# Minibinder contacts on a Nitrospirota ANTAR domain-containing protein

The site on this ANTAR domain-containing protein from Nitrospirota is mostly helical, with nonpolar side chains set among acids, bases and amides. A binder has to cover the greasy surface without stranding the polar groups beside it. All structures and binding outcomes here came from prediction, not measurement.

Target sequence: MKHELADEEKRMRKLRMVVDLTQAILLQADLTMREAFDLIKEARETALNLFPGKGDVFDLVYAPRFKRIISERFVIVGGRRDS

Starting minibinder, 73 residues: EKDSSVKDALAKLIKFLKRFLKENPDGSSDEASELIRELLRVLKELAKGGKGDNTSPKFRKLFRLFARLVRLP

The predicted pose of the binder on its target:
């Protein structure tokens, strides 16, 4: 059994900062849609470096937030108001 | 609003980096120390930058530096 509480806490602080930084950049920076999706991809890769094998958690918990921001900020005007 | 959200995230990153240096005062690798100093420099540029500055490259650099830092062993 592994007792890596201190190491896990450091990795969680790193992950939290990655997510907060990604969200802030997506909300504010002057990015193209391609750059925004590339940023999310880079964030996911960084998260998997910190927590290997937890990509499904990232995809379920964090990725929807980022994609929602993109949807609200970019090109999806006029075409996404269906239901 | 959006501006205050970004400022909050940048302030959190500064606190994170300062804590990182405190936890590793003489044990930081040369690469980690260099990355943190570069990160702090870019953060200061972003904080001082006025409206209308070309901030996208600076934000991208910031993220790449941070990602590189957290990937260090």
């Amino acid at each position: 059994m592994k007792h890596e509480l201190a190491d896990e806490e450091k990795r969680m602080r790193k992950l939290r900062m990655v997510v907060d930084l990604t969200q802030a950049i997506l909300l504010q920076a002057d990015l193209t849609m391609r750059e925004a999706f590339d940023l999310i991809k880079e964030a996911r890769e960084t998260a998997l470096n910190l927590f290997p094998g937890k990509g499904d958690v990232f995809d379920l918990v964090y990725a929807p937030r980022f994609k929602r921001i993109i949807s609200e900020r970019f090109v999806i005007v006029g075409g996404r108001r269906d239901s | 609003e959006k501006d205050s959200s970004v400022k909050d995230a940048l302030a959190k990153l500064i606190k994170f980096l300062k804590r990182f240096l405190k936890e590793n005062p003489d044990g930081s690798s040369d690469e980690a120390s260099e990355l943190i100093r570069e990160l702090l420099r870019v953060l200061k540029e972003l904080a001082k930058g006025g409206k209308g500055d070309n901030t996208s490259p600076k934000f991208r650099k910031l993220f790449r530096l941070f990602a590189r830092l957290v990937r260090l062993p």

The minibinder faced the site with helices 1 and 3. Each design added mutations to the running best, and they were carried forward only if the prediction improved.

## The nonpolar face and its borders

Design 1 combined S5L and V70Y, and its predicted binding was far weaker than that of the running best, the starting sequence. S5 had grazed the target's A24 and L27, and V70 had rested against its K14. Tyrosine may have been too large there, but the variant had no reliable pose in which to check this.

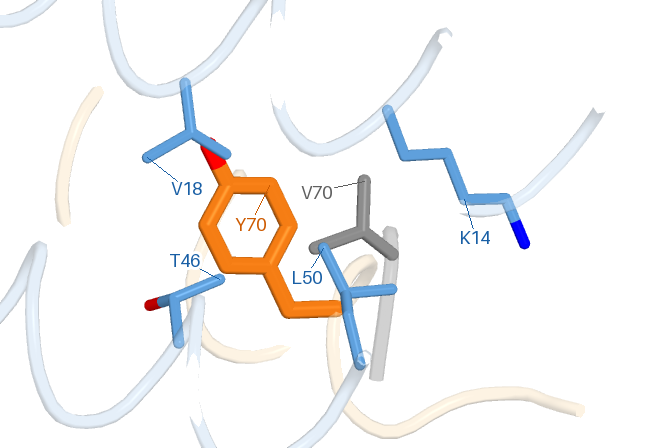
V70Y near target K14, V18, T46 and L50, with the variant laid onto the earlier pose (old side chain gray, new orange, target blue). Throughout, dashed lines are the polar contacts of just the one model drawn; the text counts only contacts that most of the models share.

Relative to the running best, design 2, with F16E and F63W, was predicted to bind far worse. F16 had covered the target's R13, K14 and M17, whereas glutamate reached only M17. W63 kept most of phenylalanine's partners, traded target V18 for L21 and hydrogen-bonded to target E42, but the pose shifted. Lost cover on helix 1 and extra bulk on helix 3 could both have contributed.

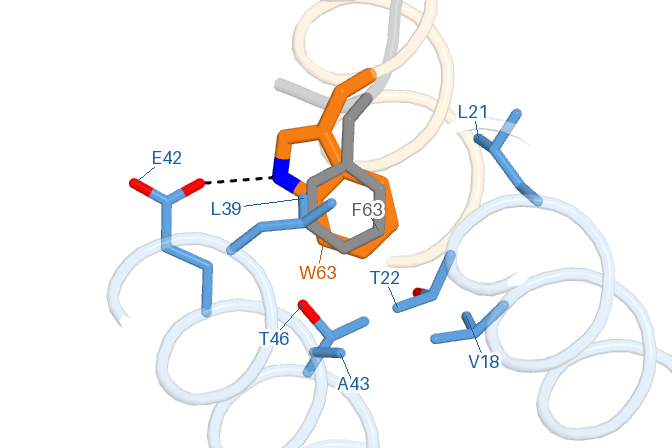
F63W among target V18, L21, T22, L39, E42, A43 and T46.

Design 3, the R19Y, S56Q and F59I variant, was expected to bind much less strongly. R19 had lain against the like-charged target R13, S56 had hydrogen-bonded to the backbone of target D30, and F59 had covered target I25 and A29. No dependable pose emerged, so the cost could not be assigned to any one mutation.

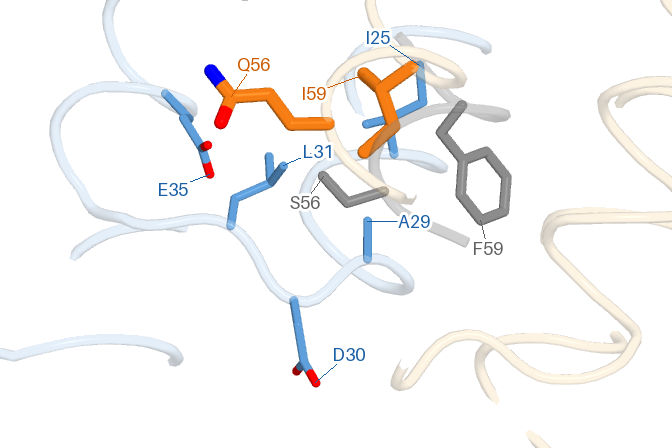
F59I and S56Q beside target I25, A29, D30, L31 and E35.

In design 4, K2Y, V6L and F63I were predicted to disfavor binding heavily. K2 had skimmed target Q28, V6 had touched target A24 and Q28, and F63 had sat among target V18, I25, L39, E42 and A43. Isoleucine may not span that pocket as a ring does, although the modelled complex was too uncertain to show it.

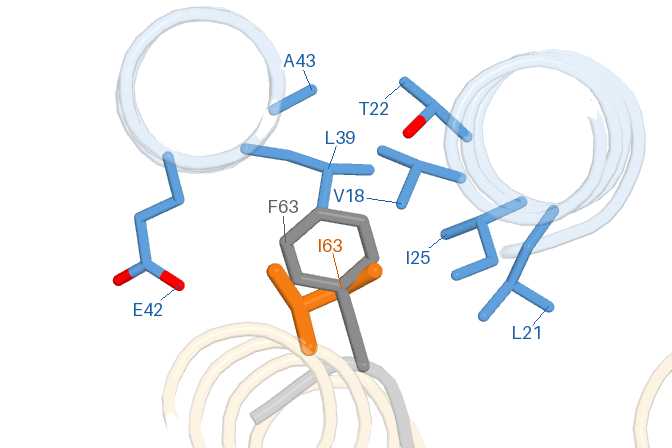
F63I among target V18, L21, T22, I25, L39, E42 and A43.

## Helix 3 and the polar rim

With D3S and A67T applied in design 5, predicted binding was enhanced. Position 3 only brushed target Q28, before and after. A67 had scarcely reached target T46, while threonine sat against it and hydrogen-bonded to target E42, so its methyl and hydroxyl seemed to suit this mixed surface. Binder R71 also gained a hydrogen bond to target T46. Neither mutation was tested alone, and both were carried forward in the new running best.

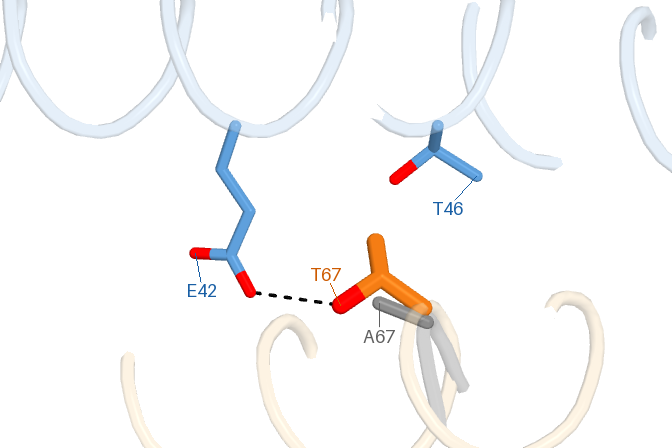
A67T beside target E42 and T46.

Design 6 carried R60N and V70T, and its computed binding was far weaker than that of the running best. R60, paired with target E42 at the start, now formed a salt bridge with target E35, which neutral asparagine could not replace. Threonine also brought a hydroxyl to valine's place against target K14. Either might have mattered, but there was no trustworthy pose.

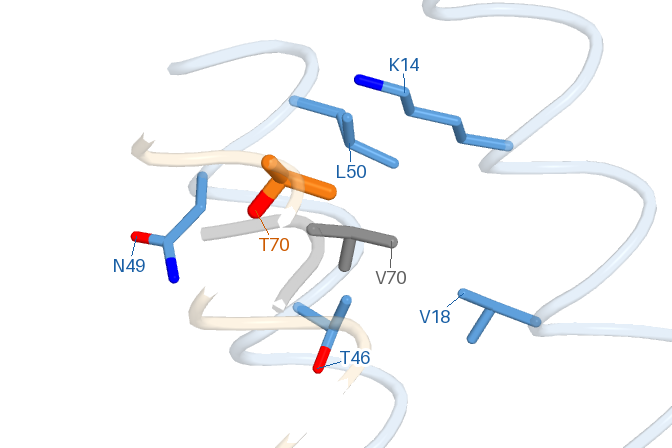
V70T near target K14, V18, T46, N49 and L50.

Compared with the running best, design 7, with K2Y, V70W and R71D, was expected to bind far worse. K2 had made a backbone hydrogen bond to target Q28, V70 had touched target K14, and R71 had formed a salt bridge with target E45. The variant could not be placed reliably. Aspartate may have repelled that glutamate, and tryptophan may have crowded valine's space.

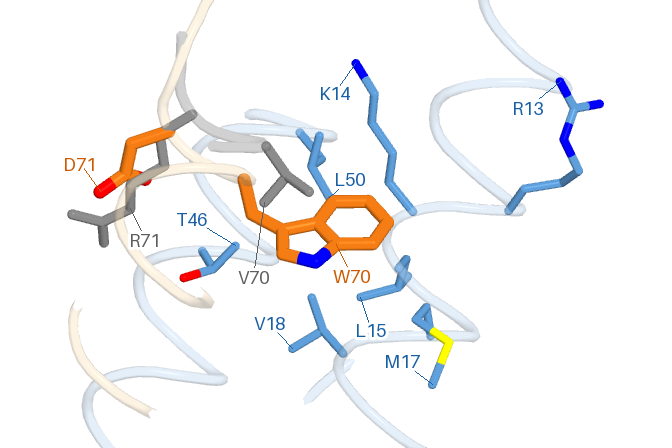
R71D and V70W near target R13, K14, M17, V18, T46 and L50, with the variant laid onto the earlier pose.

Design 8, the L10M, R60T and R71Y variant, was predicted to bind less strongly. Position 10 had no steady contact in either form. T60 let go of target L31 and E35, while Y71 stayed against target T46 and N49 without arginine's salt bridge or hydrogen bond. Removing two positive charges from an acidic rim was a plausible cause.

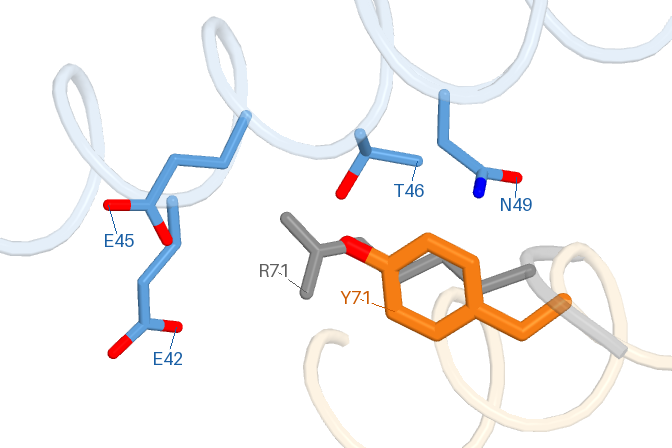
R71Y beside target E42, E45, T46 and N49.

## Where the two helices meet the target

Together, S5E, E23V and F66I in design 9 were predicted to disfavor binding sharply. E5 merely grazed target Q28, and V23 gave up the salt bridge to target R13. F66 had covered target M17, V18 and L21, but isoleucine reached only L21, perhaps because it branches close to the backbone. Binder K12 also lost its salt bridge to target D20.

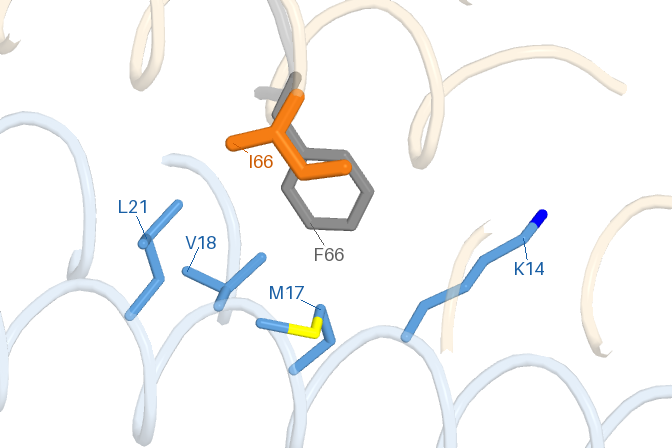
F66I near target K14, M17, V18 and L21.

With F16A and R71L in design 10, modelled binding was much reduced. Alanine kept target M17 but was too short to reach R13 and K14. L71 touched target T46, N49 and L50 without arginine's polar bonds, and binder S56 lost its hydrogen bond to target D30. The added nonpolar contact apparently did not make up for these losses.

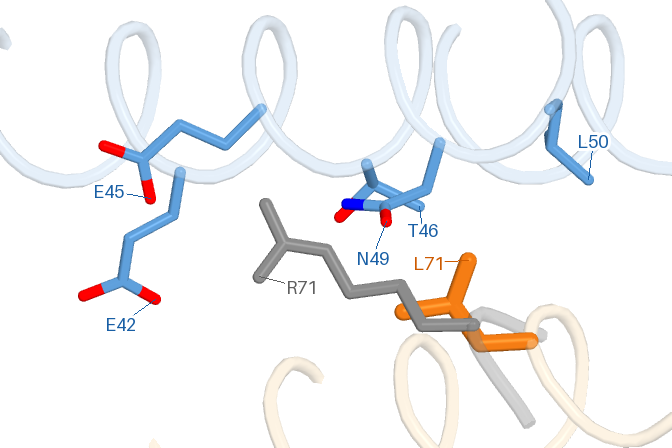
R71L beside target E42, E45, T46, N49 and L50.

Design 11 introduced K2L, A9T and F66L, and its predicted binding was stronger than that of the running best. L2 lay against target Q28, and binder E1 gained a backbone hydrogen bond to that glutamine. A9 had made only glancing contacts, whereas T9 settled against target D20 and A24. Unlike isoleucine, L66 retained target M17, V18 and L21, suggesting that the patch needed reach more than a ring. The credit could not be divided, and all three mutations entered the new running best.

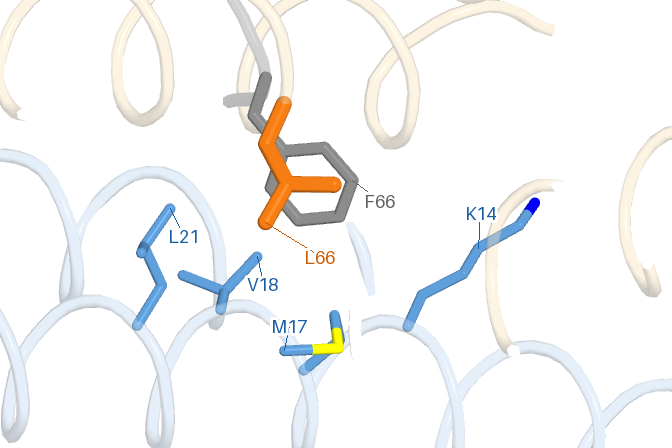
F66L near target K14, M17, V18 and L21.

Against that running best, design 12, with L2E, L13M and F63L, was predicted to bind far worse. E2 left target Q28, and the backbone hydrogen bonds from binder E1 and S3 went too. M13 added target L21 to its M17 contact. L63 held target L21 and I25 but lost L39, E42 and A43, so leucine seemed too small for this pocket.

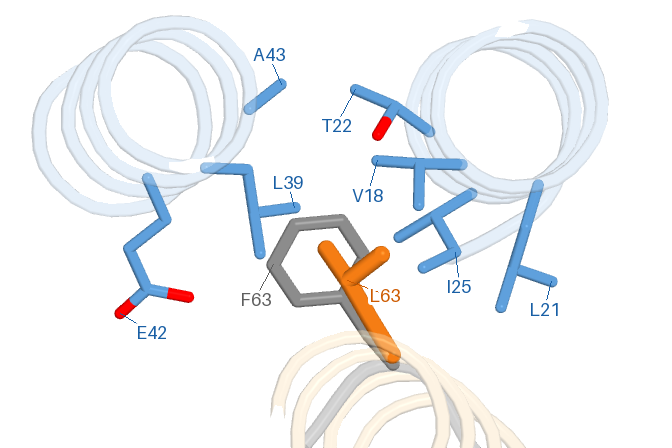
F63L among target V18, L21, T22, I25, L39, E42 and A43.

Design 13, the F16W, F59Y and R71H variant, was expected to bind less strongly. W16 kept target K14 and M17 but lost R13. Y59 still met target I25 and Q28, and H71 met target T46 and N49, by then arginine's only partners. Binder S3 lost its backbone bond to target Q28. The rings at 16 and 59 may have fitted less neatly than phenylalanine.

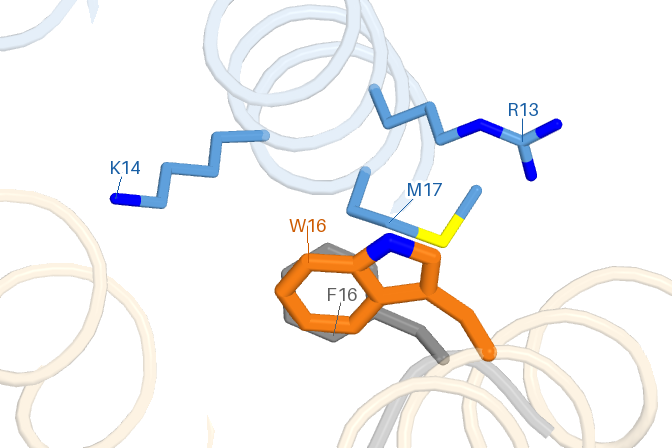
F16W beside target R13, K14 and M17.

## The N-terminus and the flanking contacts

In design 14, E1S and V6T near the binder's N-terminus were predicted to disfavor binding strongly. T6 gained a hydrogen bond to target Q28 but lost valine's contact with target A24. The pose shifted, and positions 1 and 3 lost their backbone bonds to that glutamine. The new polar contact seemed a poor exchange for the earlier arrangement.

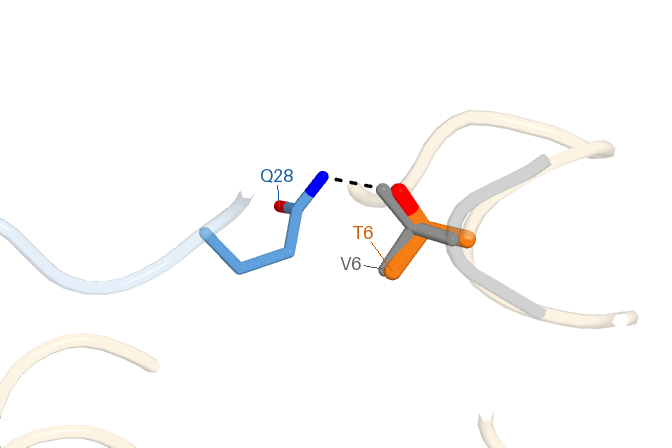
V6T beside target Q28, with the old binder laid onto the new pose.

With R60E, L62I and L66E in design 15, computed binding was greatly reduced. R60 had paired with target E35, L62 had touched target L21, and L66 had covered target M17, V18 and L21. The prediction settled on no credible pose. Setting one acid against another and burying a second on nonpolar surface were both likely penalties.

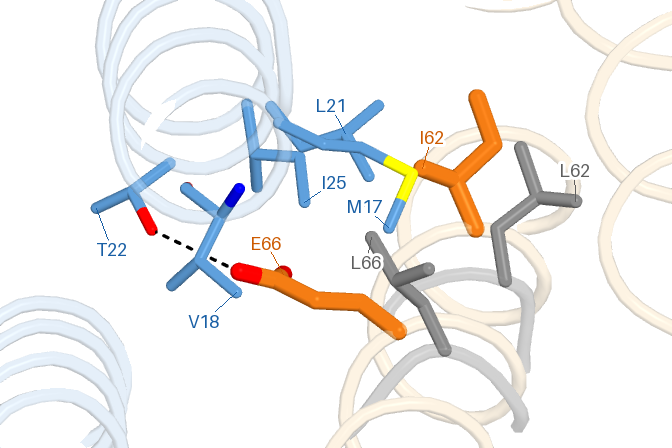
L66E and L62I near target M17, V18, L21, T22 and I25.

Design 16 combined S3A, F20L and R71K, and its predicted binding was on par with that of the running best, which stayed in place. A3 kept the bond to target Q28, which ran through the backbone. L20 lost only a faint contact with target K14, and K71 preserved both the positive charge and the contacts with target T46 and N49.

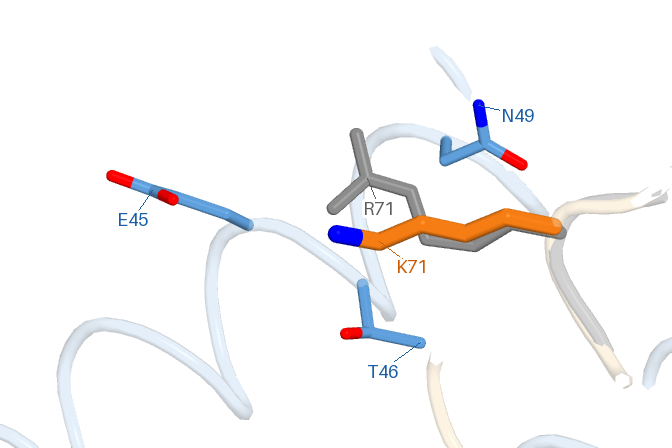
R71K beside target E45, T46 and N49.

Relative to the running best, design 17, with T55I and L69I, was expected to bind far worse. Neither original residue had a steady target contact, and of the replacements only I55 brushed target Q28. Binder K12 lost target M17 and binder R71 lost target T46, but the contacts did not explain so large a drop.

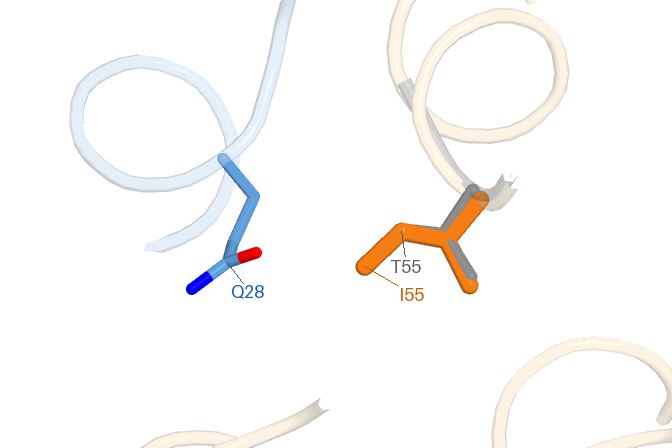
T55I near target Q28, with the old binder laid onto the new pose.

Design 18, the F16L, R19A and E23R variant, was predicted to bind less strongly. L16 touched only target M17, leaving R13 and K14. A19 removed a like-charge encounter with target R13, along with its packing, but R23 created another in place of glutamate's salt bridge. Reduced cover and the reversed charge probably outweighed any relief.

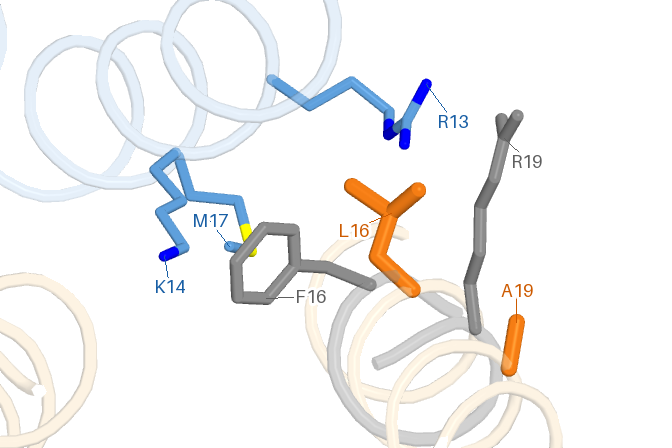
F16L and R19A beside target R13, K14 and M17.

## What the target wants from a binder

The overall best was design 11, carrying K2L, D3S, A9T, F66L and A67T. It was predicted to bind far better than the start, with a confidently modelled interface.

Final sequence: ELSSSVKDTLAKLIKFLKRFLKENPDGSSDEASELIRELLRVLKELAKGGKGDNTSPKFRKLFRLLTRLVRLP

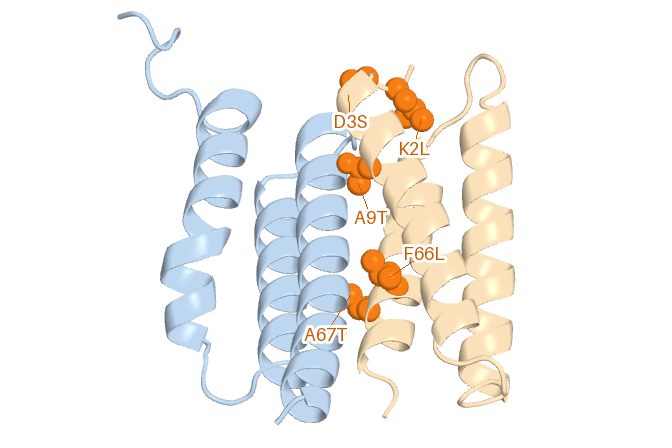
The final complex, with the target pale blue, the binder pale orange and side chains that differ from the start as orange spheres.

Because mutations always came in groups, preferences at single positions remained inferences. The predictions favored a closely fitted nonpolar center, with binder F63 among target L21, I25, L39, E42 and A43, binder F16 across target R13, K14 and M17, and binder F59 on target I25 and Q28. Every design that replaced one of these rings fared worse. Leucine suited binder position 66, over target M17, V18 and L21, and compact valines suited positions 6 and 70.

At the edges, the predictions favored binder threonines at 9 and 67, and an N-terminus with L2 and backbone bonds to target Q28. They also favored complementary charges, with binder K12, E23 and R60 facing target D20, R13 and E35, and arginine or lysine at binder position 71. They disfavored large aromatics at binder position 70, acids on the nonpolar patch or facing the acidic rim, and new hydrogen bonds that came with a shifted pose.